# A minibinder on the FAD-binding domain of cytochrome b5 reductase 4

The starting design is a 63-residue helical minibinder modeled against the FAD-binding FR-type domain of human cytochrome b5 reductase 4.

Target sequence: LYYRKCQLISKEDVTHDTRLFCLMLPPSTHLQVPIGQHVYLKLPITGTEIVKPYTPVSGSLLSEFKEPVLPNNKYIYFLIKIYPTGLFTPELDRLQIGDFVSVSSPEGNFKIS

Starting binder sequence: QKKISAKELLKAIAKEYLRSKGFNPEEMSDEDIFYKFRKIGPPYYSNFGKDMIDEFIEELKRQ

Predicted complex (target, then binder):
Amino acid sequence: LYYRKCQLISKEDVTHDTRLFCLMLPPSTHLQVPIGQHVYLKLPITGTEIVKPYTPVSGSLLSEFKEPVLPNNKYIYFLIKIYPTGLFTPELDRLQIGDFVSVSSPEGNFKIS
Amino acid sequence: QKKISAKELLKAIAKEYLRSKGFNPEEMSDEDIFYKFRKIGPPYYSNFGKDMIDEFIEELKRQ
């Protein structure tokens, strides 16, 4: 399973405990996540690597709620609730703009209607 | 310019998912949209939005 390092470009408070993260894909990366699939985010935490699954928010949907929305061929957005007692989301929230997060290829069962 | 409303963004996410599954959210109440999405949505949207979905459902019941 391949991971690519994606750079944190922005972190926007949506509520007191929910953030909209924007990550920039590496230049040669093509990453499209079908509806119903997810990716894993990976961070090094306490001498190990912790991995958690997340579903990105589509850029076209976001354009109804914010401007600018960066193009989905280079950027990927996640709406993530921060759980203060968790092992992963507090560390994700501590990242600074410019830091990196590893992002997997898409996975999941996609049910065709 | 546009301010993000968590409720409206989550509702839009839920509608997009429900359409992909063959439902017609334009004919559903907001309560039914949130309830259905809570039940059948992808696990990772459901997990991070579950408390918010429950809060919105309780708000609707109080009206």

The binder's first helix lays Leu9, Ala12 and Ile13 on a hydrophobic patch formed by target Val57, Leu61, Leu62, Phe65 and Leu79. Further along, binder Glu16 and Tyr17 meet the target loop at Ile35 and Gly36, while the N-terminal loop runs past target Val14 and Glu64. The second helix lies along target Pro53 to Thr55, and Asp51 in the third forms a salt bridge with target Lys81.

Every structure here is a model, and every statement about binding is a prediction computed from it. Each candidate is made from the best design so far, the incumbent, and compared with it.

## The first and second helices

The thing to know about Lys21Tyr is that it leaves predicted binding about the same. Binder Lys21, in the first helix, has no steady partner, whereas the tyrosine rests against target Phe110 and Ile112. An aromatic ring suits these nonpolar neighbors, but the added contact brings no clear advantage, and the starting design stays.

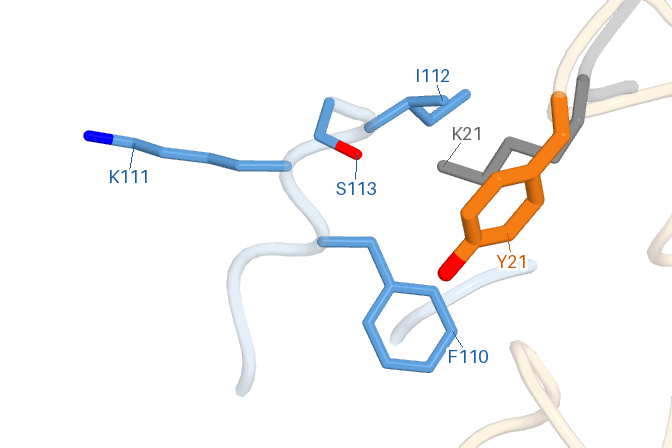
Lys21Tyr, with the old side chain gray, the new one orange, and target residues including Phe110 and Ile112 blue. Here and below, any dashes link polar atoms that lie close in one sampled model; the text follows the consensus of the predictions, so the two can differ.

If we introduce Ala12Tyr and Tyr17Asn, we see looser predicted binding and discard both. Binder Ala12 normally fits against target Leu61 and Phe65, and Tyr17 covers target Gly36. A large ring may crowd the first site, or a short amide may leave the second uncovered, but the candidate cannot be placed reliably enough to tell.

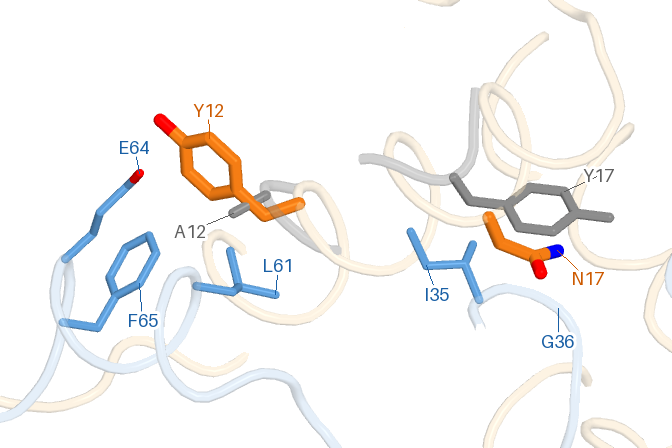
Ala12Tyr and Tyr17Asn beside target Gly36, Leu61 and Phe65.

Relative to the incumbent, Glu8Thr with Tyr45Gly does not appreciably alter the modeled association, and neither is kept. The pair replaces side chains that lean on target Phe65 and Thr55, respectively. Those contacts may be dispensable, although the new binding geometry is too uncertain to show whether anything compensates.

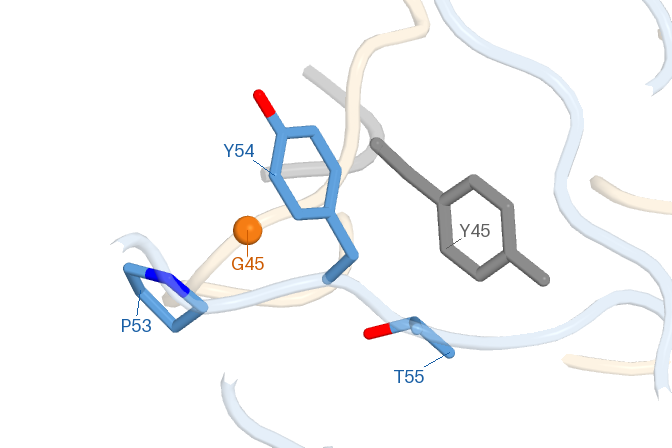
Tyr45Gly near target Pro53, Tyr54 and Thr55, with the old binder superimposed on the new pose.

Incorporating Lys21Tyr, Tyr44Ile and Tyr45Asn is expected to leave affinity much as it is. Binder Tyr44 lies against target His38 and Pro53, while the isoleucine meets target Tyr54 and Thr55. Binder Asn45 gives up the contact with target Thr55, and Tyr21 only grazes target Asn109. The binder shifts and forms new backbone hydrogen bonds to target Glu64, perhaps offsetting the losses. The incumbent stands.

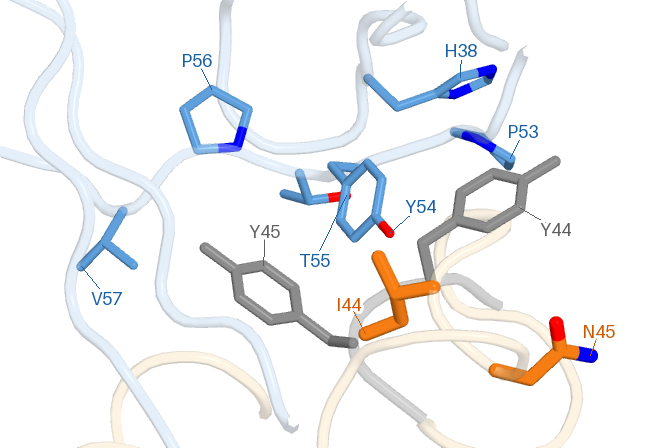
Tyr44Ile and Tyr45Asn beside target His38 and Pro53 to Val57.

## The N-terminal loop and the third helix

For Lys2Arg with Asp51Glu, predicted affinity holds level. Binder Arg2 loses the lysine's hydrogen bond to the backbone of target Glu64. The longer Glu51 exchanges the salt bridge with target Lys81 for packing and a hydrogen bond with target Tyr83. This looks like a trade of polar interactions, and it is not adopted.

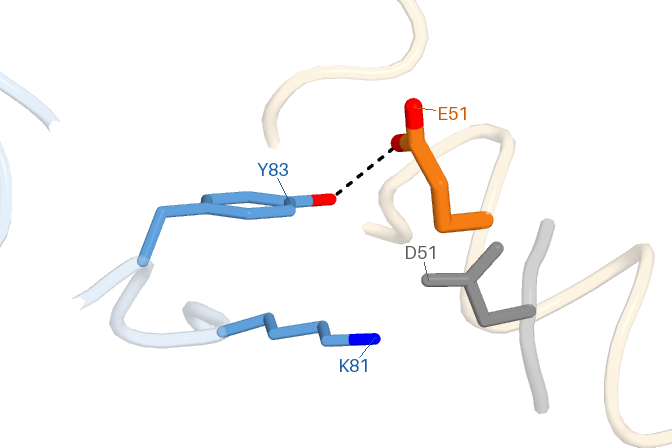
Asp51Glu with target Lys81 and Tyr83.

The point about Lys3Val, Ile4Met and Phe48Leu is that together they leave the computed interaction essentially unchanged. Binder position 3 remains peripheral. Met4 keeps target Val14 and swaps target Lys66 for Leu20, while binder Leu48 moves from target Leu79 to Tyr54, Ile80 and Tyr83. Nonpolar packing seems to be redistributed without net gain, so none is carried forward.

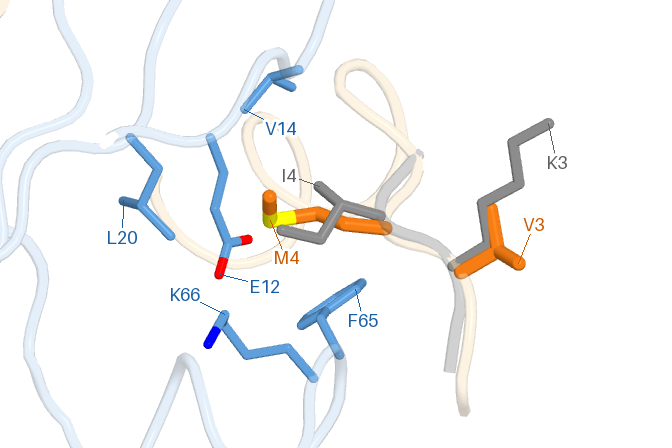
Ile4Met and Lys3Val near target Val14, Leu20 and Phe65.

If we introduce Ile4Met, Ser5Thr and Glu8Asn, modeled binding is steady. The flexible methionine reaches target Val14, Leu20 and Phe65, the threonine brushes target Val14, and the asparagine preserves the glutamate's contact with target Phe65. Elsewhere, binder Tyr45 leaves target Thr55. The starting design remains the incumbent.

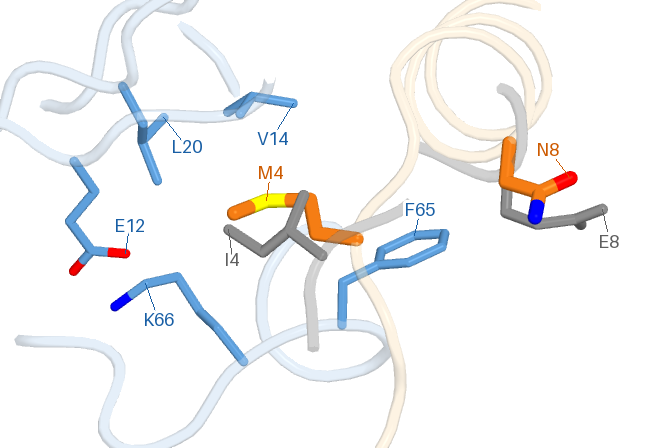
Ile4Met and Glu8Asn near target Val14, Leu20 and Phe65.

Compared with the incumbent, Lys3Leu with Leu9Trp makes little difference to the predicted association and is set aside. The tryptophan retains the leucine's partners, target Leu62, Phe65 and Leu79, and adds target Val57, so the patch appears to accept more bulk here. Binder Leu3 picks up target Val14, but binder Ile4 loses it.

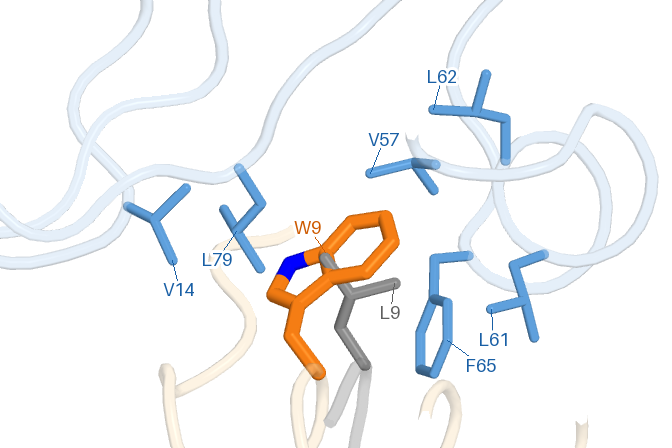
Leu9Trp among target Val57, Leu62, Phe65 and Leu79.

Incorporating Lys21Gln and Met52Asp is not predicted to change affinity noticeably. Both positions begin with little or no contact. Binder Gln21 now hydrogen-bonds to the backbone of target Lys111, and Asp52 pairs its charge with target Lys81. Packing is lost at binder Ile13 and Tyr44, which may cancel these gains, and neither mutation is retained.

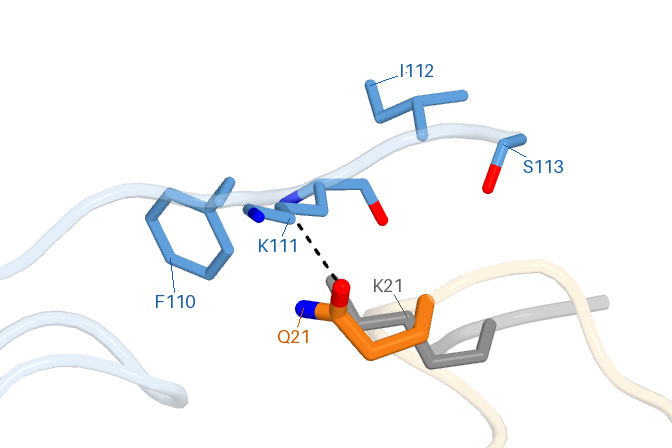
Lys21Gln beside target Phe110, Lys111 and Ile112.

For Ser5Thr, Glu8Asn and Asp51Glu together, predicted affinity improves slightly. Binder Glu51 keeps the salt bridge to target Lys81 and also hydrogen-bonds to target Tyr83, plausibly because of its extra methylene. Binder Asn8 stays on target Phe65, Thr5 skims target Val14, and Lys2 gains backbone pairing and a salt bridge with target Glu64. Each mutation has appeared in a neutral candidate, so none can take sole credit. All three enter the new incumbent.

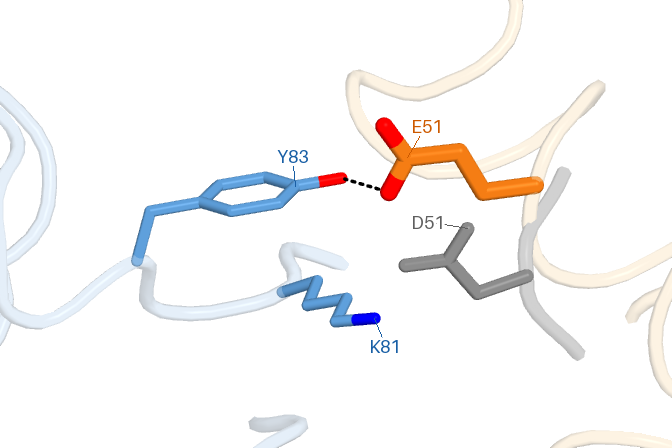
Asp51Glu beside target Lys81 and Tyr83.

What matters about Ile4Leu with Asn8Pro is that the predicted interaction stays about as strong. Proline still meets target Phe65, but the leucine loses the isoleucine's hold on that ring. The binder repositions, and its Lys2 leaves target Glu64 for Thr15. The loop may have alternative arrangements of similar value; the incumbent is unchanged.

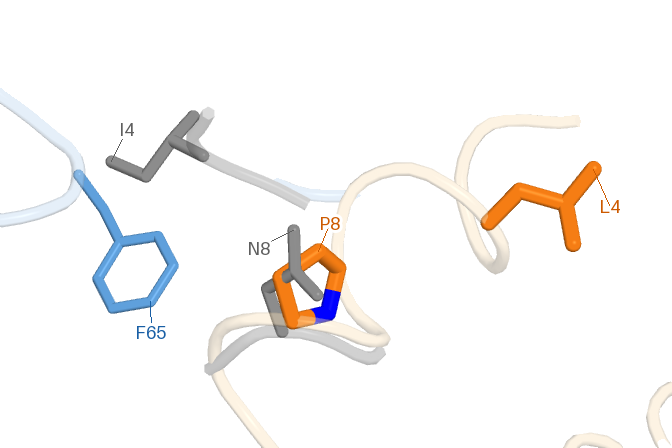
Ile4Leu and Asn8Pro near target Phe65, with the old binder superimposed on the new pose.

## The second helix and the contacts around target Phe65

If we introduce Pro42Trp, we see far tighter predicted binding, and the mutation joins the incumbent. Binder Pro42 touches target Gly36, whereas the broad indole lies against target His38. Its neighbors rearrange too: binder Pro43 takes over from Tyr44 in hydrogen-bonding to target Thr55, and binder Ser46 bonds to the backbone of target Pro53. The gain belongs to this one mutation, though it may arise from reseating the second helix as much as from the ring's own contact.

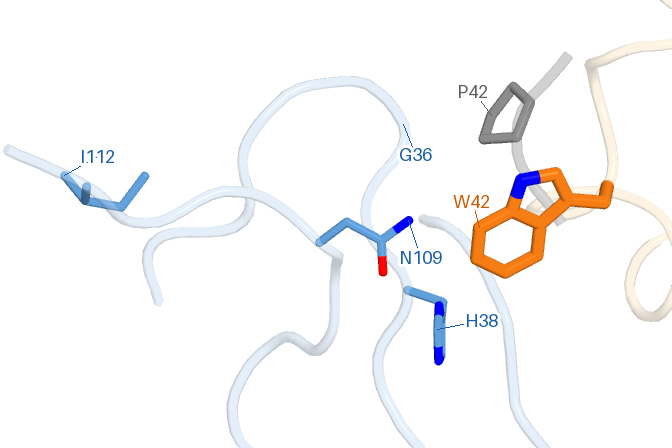
Pro42Trp with target Gly36, His38, Asn109 and Ile112.

Relative to this incumbent, Asn8Glu weakens the modeled association. Asparagine sits against target Phe65, which the restored glutamate scarcely reaches, and binder Lys2 loses its salt bridge and backbone pairing with target Glu64. A negative charge may disturb the loop near that acidic residue. This reversion isolates the value of binder Asn8 in the present background, and the asparagine stays.

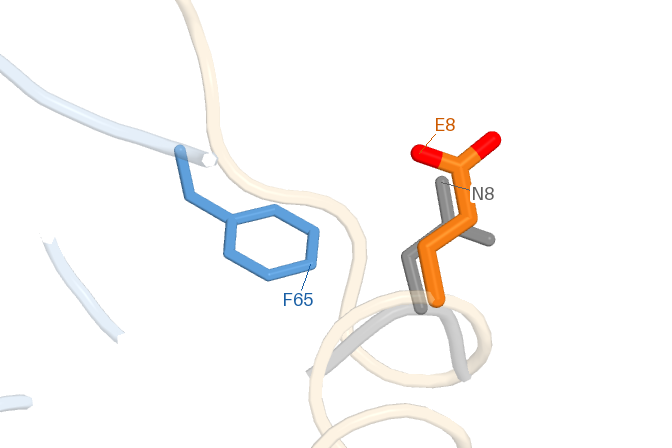
Asn8Glu beside target Phe65.

Incorporating Lys2Arg and Ser46Gln is expected to leave affinity about level. Arginine keeps the backbone pairing with target Glu64 but not the salt bridge. Glutamine keeps the packing against target Pro53 and Tyr54 but not the serine's hydrogen bond. New bonds from binder Gln1 to the target backbone may compensate. The pair is not adopted.

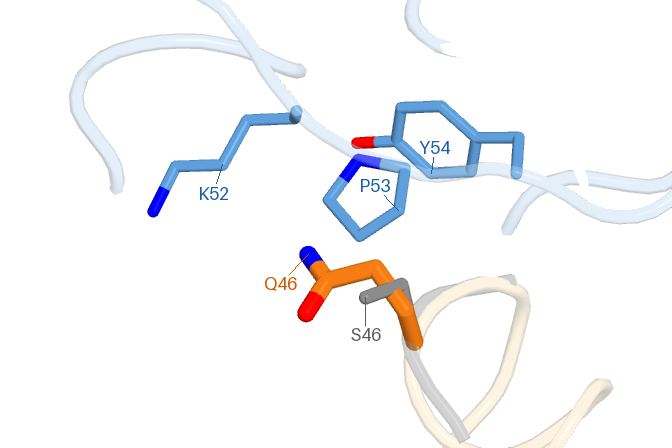
Ser46Gln beside target Lys52, Pro53 and Tyr54.

For Lys2Arg, Ser46Pro and Glu51Asp together, predicted affinity falls far below the incumbent's, and all are rejected. Binder Arg2 lets go of target Glu64, and the shorter Asp51 loses the hydrogen bond to target Tyr83. Binder Pro46 cannot donate serine's hydrogen bond to target Pro53 and may distort its helix. Proline is a reasonable suspect, but this candidate does not separate the three effects.

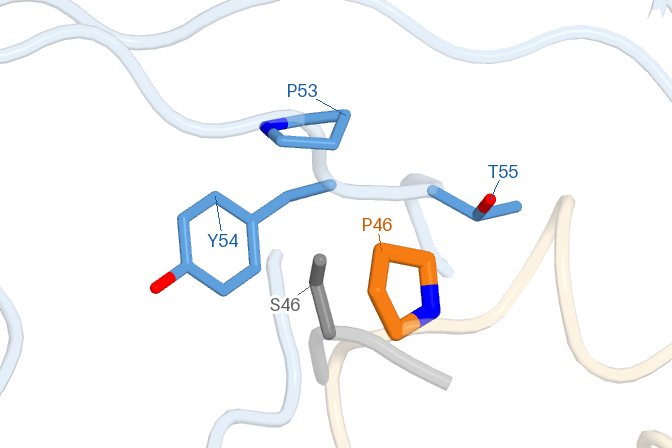
Ser46Pro beside target Pro53, Tyr54 and Thr55.

The thing to know about Ile4Phe is that it greatly weakens the predicted interaction, so it is dropped. Locally, the ring retains target Val14 and Phe65 and loses target Lys66. Farther away, binder Pro43 and Ser46 lose their hydrogen bonds to the target. The modest local change hardly explains the result; a rigid, bulky group in the loop may unseat the second helix.

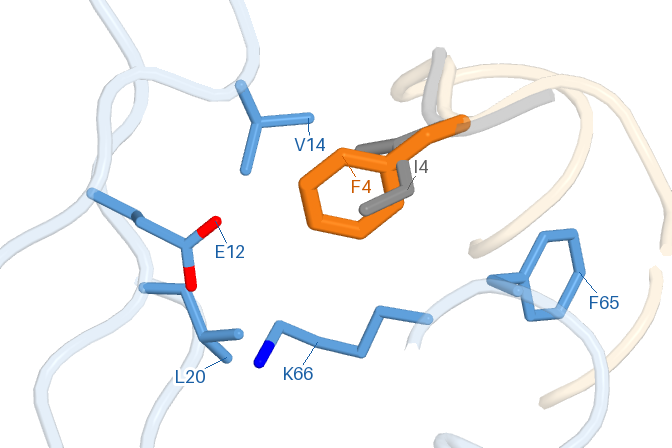
Ile4Phe among target Val14, Phe65 and Lys66.

If we introduce Ile4Met and Ser46Gln, we see tighter predicted binding, and both pass into the incumbent. Methionine keeps target Phe65 and Lys66 while releasing Val14. Glutamine stays against target Pro53 and Tyr54 without serine's hydrogen bond. These contacts do not explain the gain, and neither mutation is tested alone.

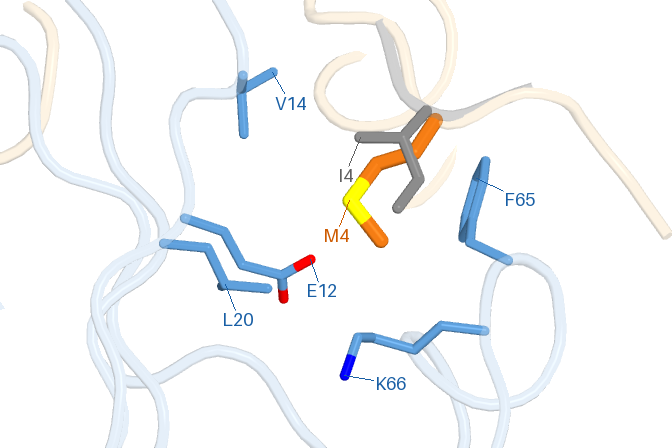
Ile4Met among target Val14, Phe65 and Lys66.

## The first helix beside target Ser58

Relative to the incumbent, Glu16Leu greatly weakens the modeled association and is not kept. Binder Glu16 lies against target Ile35 and Leu61 while hydrogen-bonding to target Ser58. Leucine offers a nonpolar surface but no polar tip, which may account for the loss. With no dependable placement for this candidate, that remains an inference.

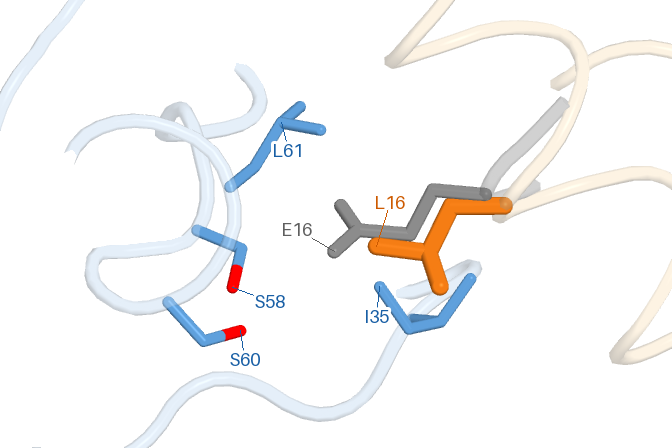
Glu16Leu near target Ile35, Ser58 and Leu61.

## The interface as a whole

The best design carries Ile4Met, Ser5Thr, Glu8Asn, Pro42Trp, Ser46Gln and Asp51Glu. It is predicted to bind far better than the starting design, with moderate confidence in the modeled interface.

Final binder sequence: QKKMTAKNLLKAIAKEYLRSKGFNPEEMSDEDIFYKFRKIGWPYYQNFGKEMIDEFIEELKRQ

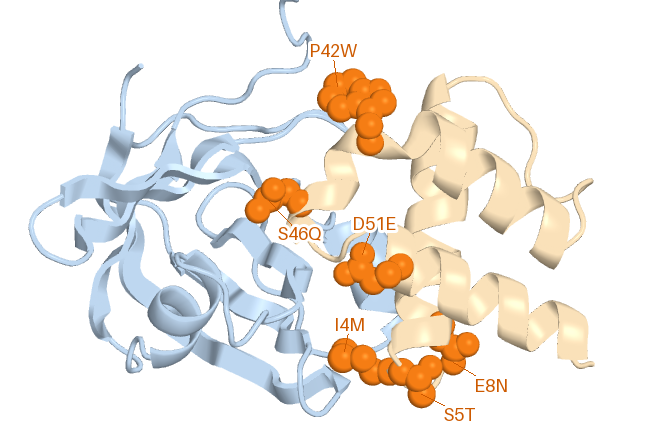
The final complex, with the target pale blue, the binder pale orange and side chains that differ from the start as orange spheres.

The predictions favor a first helix that presents nonpolar Leu9, Ala12 and Ile13 to the patch around target Leu61 and Phe65, flanked by polar residues. Binder position 8 does better with neutral asparagine than glutamate, and position 16 much better with glutamate than leucine. In the binder's N-terminal loop, Lys2 pairs with target Glu64, and position 4 suits methionine or isoleucine.

In the second helix, tryptophan at position 42 gives the largest predicted gain. It has no steady contact in the final model, so it may act through the placement of its neighbors. Binder Pro43, Tyr44, Gln46 and Asn47 supply packing and hydrogen bonds along target Pro53 to Thr55. Beyond them, binder Phe48 covers target Leu79, and the long acidic side chain of Glu51 reaches target Tyr83.

The predictions argue against phenylalanine at binder position 4 and leucine at 16. They also disfavor tyrosine at 12 combined with asparagine at 17, and proline at 46 combined with arginine at 2 and aspartate at 51. Added contacts at position 21 bring no evident benefit. What they favor overall is a set of side chains that lets the N-terminal loop and the second helix sit well at the same time.